Client: The target is a cyclophilin-like domain-containing protein from Limosilactobacillus fermentum, possibly just one domain of it, and the site spans strands and loops.

Target: MKLEFNGHQYQVSLTDNATVKDIVANLPLKLTLKRYDDHEFPGELPFTPQKSEGTSTIKTGHLYYWDGWNSFVLNYKDMNIALYKVIELGVVDQPDELTRVLTEGSDTIPVTLTN

Starting nanobody: QVQLVESGGGLVQAGGSLRLSCAASGSIFRIILMGWYRQAPGKERELVAAIVSQDTIYYADSVKGRFTISRDNAKNTVYLQMNSLKPEDTAVYYCNFEILFRRGGERYRGDYWGKGTPVTVSS

This is the structural model for those sequences.
């Protein structure tokens, strides 16, 4: 899967789970992501994917799904979200570069996801 | 607006039981966490038990096997069944809900607390 926004392109190594399969089946996707809590960019999906086993440990440059708002999440800081769980979708090929671009960039980004 | 109403606290002898309840009222899209905290005098507030995302249950190690959290979704109510009570369980017990709601087309997440219900366990 390819992640693209504002002239930046990243290759995504996908996690093998049912949630990812449903997302891939709905590609291409255009999403508006908005910075939240200075560690992530969530945006709501236009469909509800099948749920999979979740994690509370959030890693820089990893992509997640959160069922609370039915959101795709682009993460740029390591975190523990305590009692909550998110479903891992994959990891970008250049996590440190993505972190720099997201940290220095706009609070709202239009994102395209493609095969 | 969301309001939380707690009940079921009181004085009980060691080895006894109490059942706490907490009901949420108001405009609710989805409750994503229902929990119980307690605070003893001179101590920090601690998480006792929670139900997260409808089906994931947490218990503090100090209450496992003695306390049971449960819910009634139709009444937006969480319960705490406290069995085999010890003097160390003496505290004010607070319910906590995390709730998703919409206002003016925007999405919000609210953190709501009850006023607390005192529990005293005598030796």
């Amino acid at each position: 899967m390819k992640l693209e926004f504002n002239g930046h392109q990243y290759q995504v190594s996908l996690t093998d789970n049912a949630t990812v399969k449903d997302i891939v089946a709905n590609l291409p996707l255009k999403l508006t992501l908005k910075r939240y809590d200075d560690h992530e960019f969530p945006g709501e999906l236009p469909f509800t994917p099948q749920k999979s086993e979740g994690t509370s440990t959030i890693k820089t440059g990893h992509l997640y799904y959160w069922d609370g708002w039915n959101s795709f999440v682009l993460n740029y800081k390591d975190m523990n979200i305590a009692l909550y769980k998110v479903i891992e979708l994959g990891v970008v090929d250049q996590p440190d570069e993505l972190t720099r671009v997201l940290t220095e960039g706009s609070d709202t980004i239009p994102v395209t996801l493609t095969n | 607006q969301v309001q939380l109403v707690e009940s079921g606290g009181g004085l009980v002898q060691a080895g006894g039981s109490l059942r706490l309840s907490c009901a949420a009222s108001g405009s609710i899209f989805r409750i994503i966490l229902m929990g119980w905290y307690r605070q003893a005098p001179g101590k920090e507030r601690e998480l006792v038990a929670a139900i997260v995302s409808q089906d994931t249950i947490y218990y503090a190690d100090s209450v496992k096997g003695r306390f049971t959290i449960s819910r009634d979704n139709a009444k937006n109510t969480v319960y705490l069944q406290m069995n085999s009570l010890k003097p160390e369980d003496t505290a004010v017990y607070y319910c906590n809900f995390e709730i998703l709601f919409r206002r003016g087309g925007e999405r919000y997440r609210g953190d709501y607390w009850g006023k607390g219900t005192p529990v005293t366990v005598s030796s």

Consultant: The target's loops present D67, G68, W69, L83, Y84 and K85, while its strands supply E44 and W66. Numbering is sequential along each chain, with no antibody scheme. Every structure and effect on binding here is predicted, not measured. Mutations are always in the binder, and each variant is compared with the baseline, the best design so far.

Client: What does L100->G do? This CDR3 leucine rests against the target's W66, G68 and W69.

Consultant: It is computed to be unfavorable, and the nanobody has no reliable placement. Glycine removes the side chain, probably giving up nonpolar contact with the tryptophans.

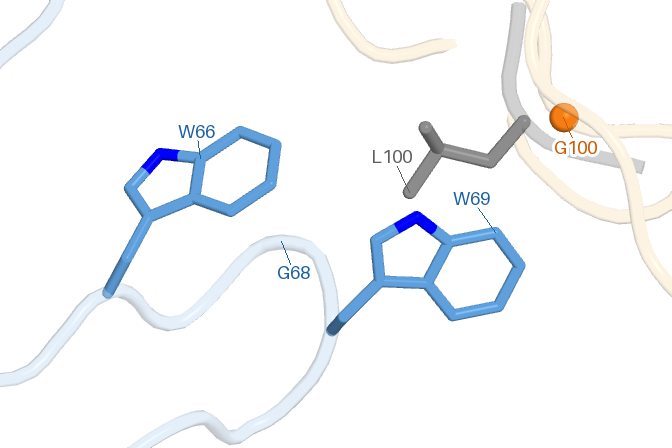
L100->G overlaid on the baseline pose, with the old side chain gray, the new residue orange and target W66, G68 and W69 blue. Only one of the repeated predictions is pictured each time, with dashes for its possible hydrogen bonds; a bond that most other predictions lack is treated as absent in the text.

Client: And L100->E, facing those same residues?

Consultant: That is also computed to be unfavorable, with an uncertain pose. Glutamate has comparable bulk, but burying its charge against aromatic rings is likely costly.

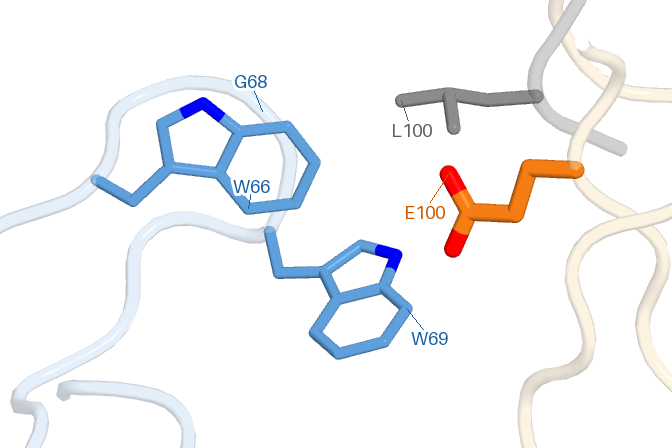
L100->E beside target W66, G68 and W69.

Client: In CDR2, V52 lies against the target's L83 and Y84. How about V52->F?

Consultant: The prediction is unfavorable. No dependable contacts emerge, though the ring may be too large for the space valine occupies.

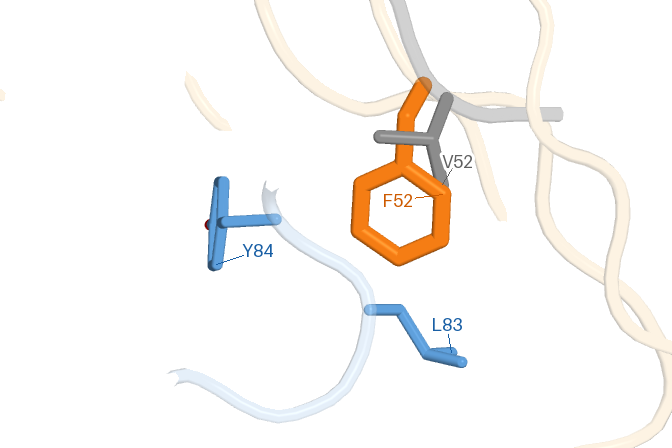
V52->F beside target L83 and Y84.

Client: Suppose R30->A, L100->M and R107->H come together. On the target, R30 hydrogen-bonds to the D67 and G68 backbone, L100 covers the tryptophans, and R107 touches W69 and forms a salt bridge with E44.

Consultant: The combination is computed to be unfavorable and leaves the pose in doubt. Polar and nonpolar contacts are disturbed at once, so no single mutation can be blamed.

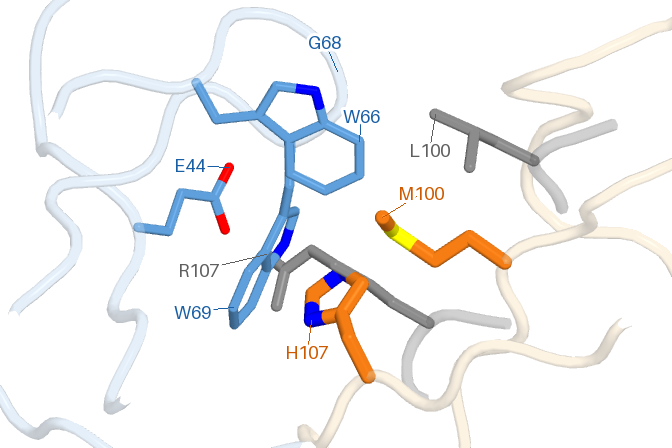
L100->M and R107->H with target E44, W66, G68 and W69.

Client: What of F29->R, V52->L and Y108->D? F29 leans on target W69, Y108 grazes it, and V52 meets target L83 and Y84.

Consultant: This variant comes out unfavorable, without a trustworthy modelled arrangement. Losing aromatic contact with W69 is one possible cause, but the effects cannot be separated.

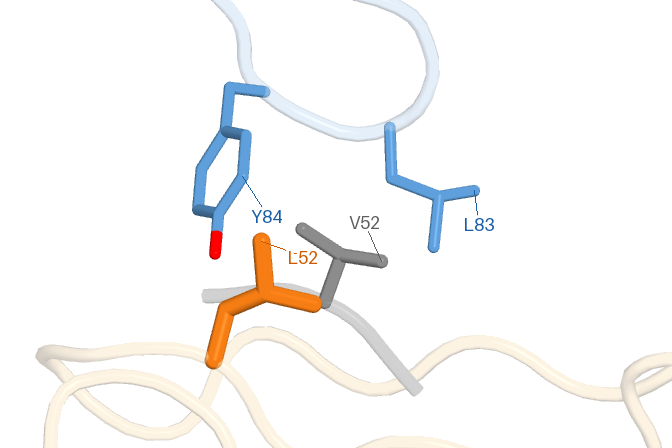
V52->L with target L83 and Y84.

Client: And F101->V, Y108->Q and R109->F? F101 and Y108 only brush target W69, while R109 lies against target Y84.

Consultant: Together they are computed to be unfavorable. The placement is too uncertain for contacts to explain why, though the mutations might alter the shape of CDR3.

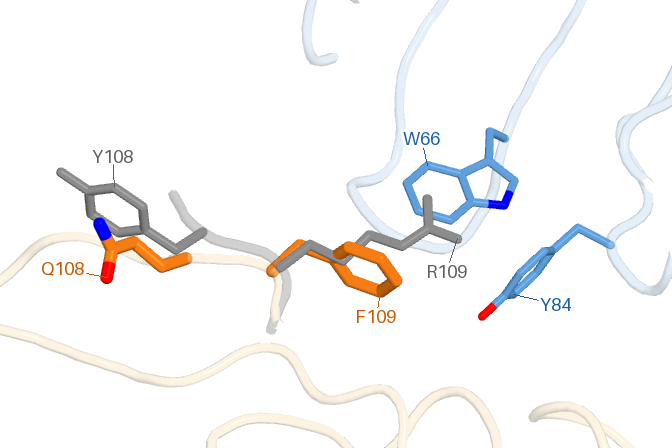
R109->F and Y108->Q overlaid on the baseline pose, with target W66 and Y84.

Client: How does R30->Y fare, replacing the CDR1 arginine that bonds to the target's D67 and G68 backbone?

Consultant: It is computed to be unfavorable, and no clear pose results. A rigid ring probably cannot reach backbone oxygens as a flexible, positive side chain can.

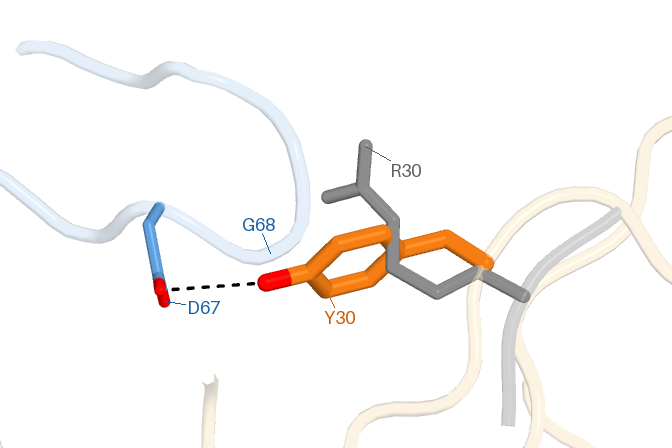
R30->Y near target D67 and G68.

Client: Consider V52->L, S53->K and R109->V. On the target, V52 contacts L83 and Y84, S53 skims D67, and R109 contacts Y84.

Consultant: The computed effect is unfavorable, with the pose unresolved. Both variants containing V52->L have fallen short, but neither isolates it.

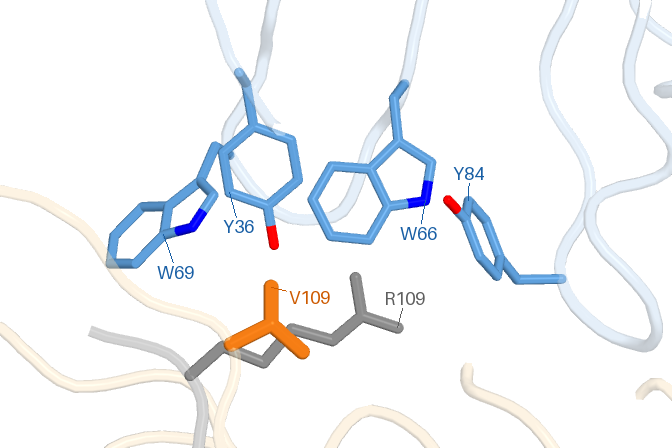
R109->V with target Y36, W66, W69 and Y84.

Client: What about S53->Y alone, where the serine hardly reaches target D67?

Consultant: This is computed to be favorable and becomes the baseline. Y53 hydrogen-bonds to the target's W66, D67 and G68 backbone, and nestles against D67, G68 and Y84. Binder Q54 gains bonds to target D67 and the K85 backbone, while binder R109 loses its packing against Y84. Tyrosine seems to fill unused space, offering both a ring and a hydroxyl to a partly aromatic, partly polar surface.

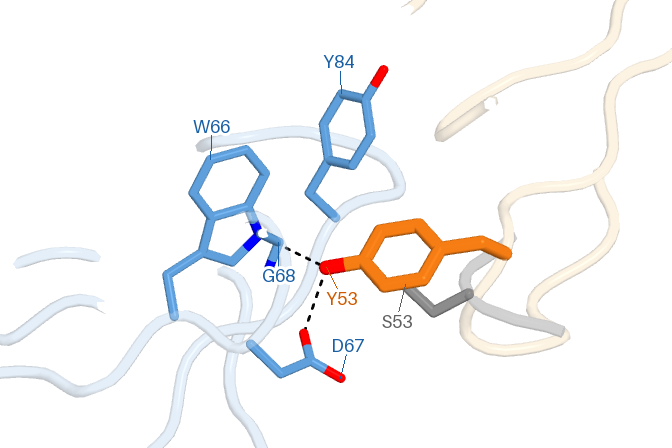
S53->Y among target W66, D67, G68 and Y84.

Client: From that baseline, what does L33->I do? This CDR1 leucine touches target Y84.

Consultant: It is computed to be strongly unfavorable. I33 contacts both L83 and Y84 on the target, and binder R109 gains a hydrogen bond to Y84, so the contacts do not explain the drop.

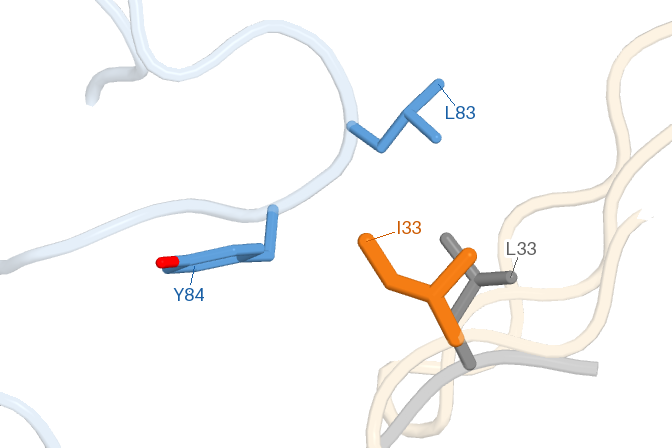
L33->I beside target L83 and Y84.

Client: And T56->Y, where the CDR2 threonine sits at the fringe of target L83 and K85?

Consultant: Strongly unfavorable too, by the prediction, and the nanobody has no settled position. The larger ring may be hard to accommodate among its present neighbors.

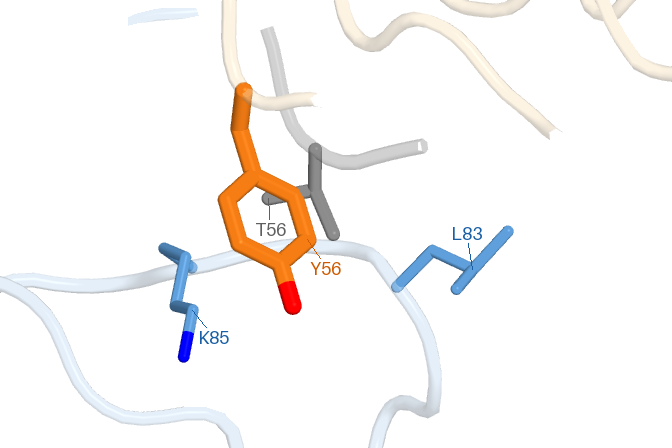
T56->Y beside target L83 and K85.

Client: Y108 makes only glancing contact with target W69. What happens with Y108->S?

Consultant: The mutation is computed to be unfavorable. Serine keeps the same marginal contact, so the cause may lie elsewhere, perhaps in how tyrosine supports CDR3.

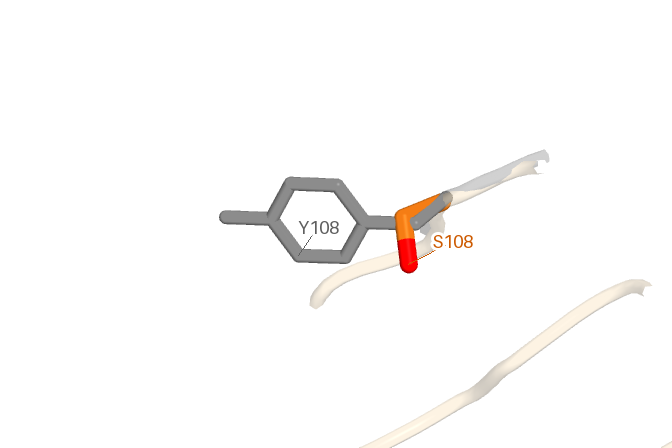
Y108->S, with no target residue close enough to be drawn.

Client: How about R30->K, given the arginine's bonds to the target's D67 and G68 backbone?

Consultant: It is computed to be about neutral, so the baseline stays. Lysine keeps only the D67 backbone bond, which suggests that the G68 bond is dispensable.

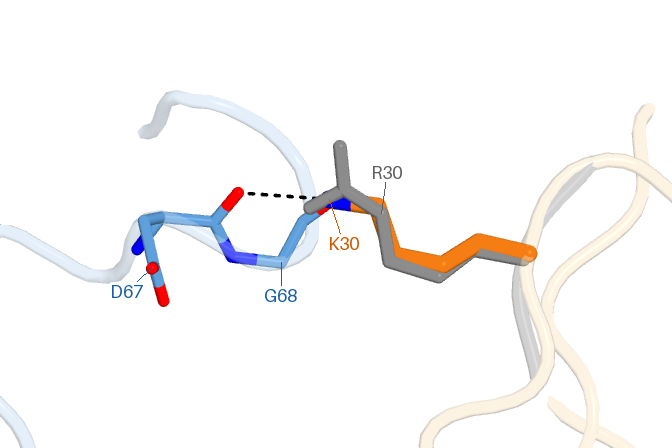
R30->K near target D67 and G68.

Client: Take E98->F, F101->L and Y108->K. E98 hydrogen-bonds to target Y84, and the other two lightly touch target W69.

Consultant: The set is computed to be unfavorable. F98 presses against Y84 without the bond, L101 has no stable contact, and K108 remains peripheral. Binder L33 shifts from target Y84 to L83, and binder R109 reaches target Y36. The lost bond could matter, as could changes within CDR3.

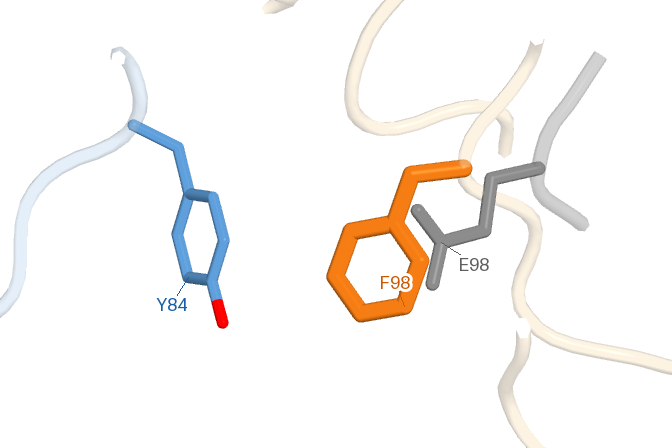
E98->F beside target Y84.

Client: What if R30->K, V52->S and T56->Y are combined? On the target, R30 bonds to the D67 and G68 backbone, V52 meets L83 and Y84, and T56 grazes L83 and K85.

Consultant: The computed result is favorable, and all three enter the baseline. K30 holds the D67 backbone, S52 touches L83 and bonds to its backbone, and Y56 lies across L83 and K85. Binder Q54 and R109 gain contacts with target Y84, while binder L33 moves from Y84 to L83. The bonds from binder Y53 to G68 and Q54 to D67 disappear.

Since T56->Y alone is strongly unfavorable and R30->K about neutral, the small serine plausibly makes room for the tyrosine, although no variant isolates V52->S.

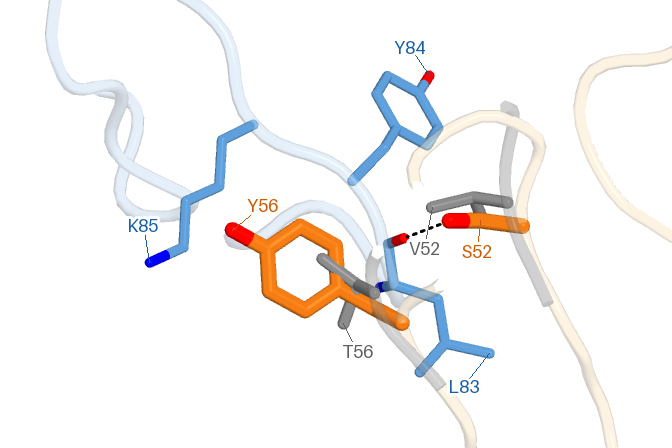
V52->S and T56->Y with target L83, Y84 and K85.

Client: How do I32->V, Y53->S and Y56->I fare? On the target, I32 touches W66 and Y84, Y53 bonds to W66 and D67, and Y56 covers L83 and K85.

Consultant: They are computed to be unfavorable. V32 and I56 keep those partners, I56 adds target Y84, and binder Q54 and E98 gain hydrogen bonds, but S53 makes no lasting contact. Losing the Y53 network is a likely contributor, though the other mutations may share the cost.

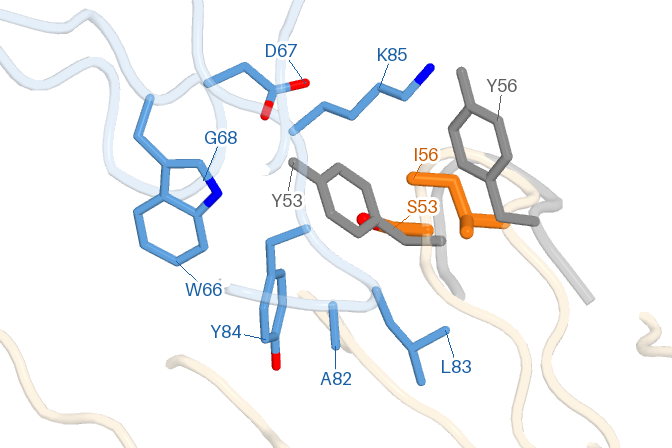
Y56->I and Y53->S with target residues including W66, D67, L83, Y84 and K85.

Client: What does L33->I do in this baseline, where the leucine rests on target L83?

Consultant: Here it is computed to be favorable, and it is carried forward. I33 spans target L83 and Y84, and binder Y56 gains a hydrogen bond to target K85. Isoleucine has the same partners in the earlier, strongly unfavorable variant, so its value probably depends on how the altered CDR2 sits against this loop.

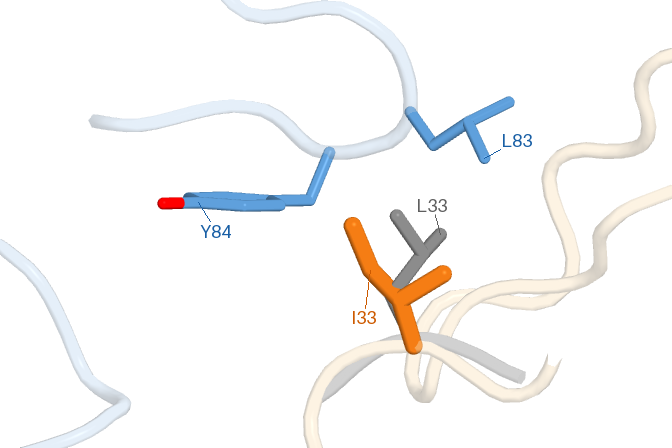
L33->I with target L83 and Y84.

Client: And R107->N? The arginine now just lies against target W69.

Consultant: The computed effect is roughly neutral, so arginine stays. N107 retains the W69 contact and hydrogen-bonds to target E44, suggesting that a positive charge is not essential here.

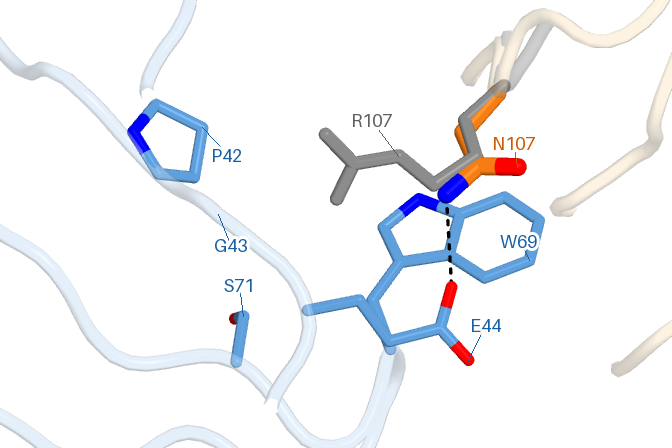
R107->N with target P42, G43, E44, W69 and S71.

Client: Which design is best overall?

Consultant: The one carrying R30->K, L33->I, V52->S, S53->Y and T56->Y. It is computed to be far more favorable than the start, with a confidently predicted interface.

Final nanobody: QVQLVESGGGLVQAGGSLRLSCAASGSIFKIIIMGWYRQAPGKERELVAAISYQDYIYYADSVKGRFTISRDNAKNTVYLQMNSLKPEDTAVYYCNFEILFRRGGERYRGDYWGKGTPVTVSS

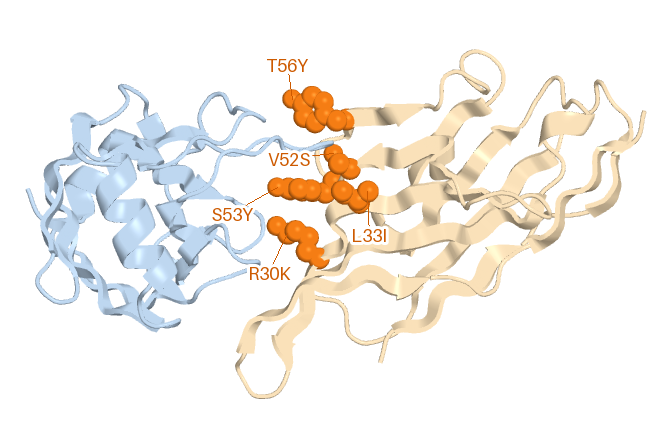
The final complex, with the target pale blue, the binder pale orange and side chains that differ from the start as orange spheres.

Client: So what does this target want from a binder?

Consultant: The predictions favor nonpolar cover for the target's tryptophans, supplied by binder F29, I32 and L100. At target D67, they favor tyrosine at binder position 53 and a flexible donor, lysine or arginine, at 30. Along target L83 to K85, they favor small, polar S52 together with aromatic Y56, and branched I33 in that setting.

In the modelled complex, binder R102 and E106 also form salt bridges with target E44 and K34 respectively, and binder Q54 and R109 engage Y84, though their individual worth is untested.

The predictions argue against glycine or glutamate at binder position 100, aromatic rings at 30 or 52, and serine at 108. They also disfavor adding Y56 or I33 without the accompanying mutations.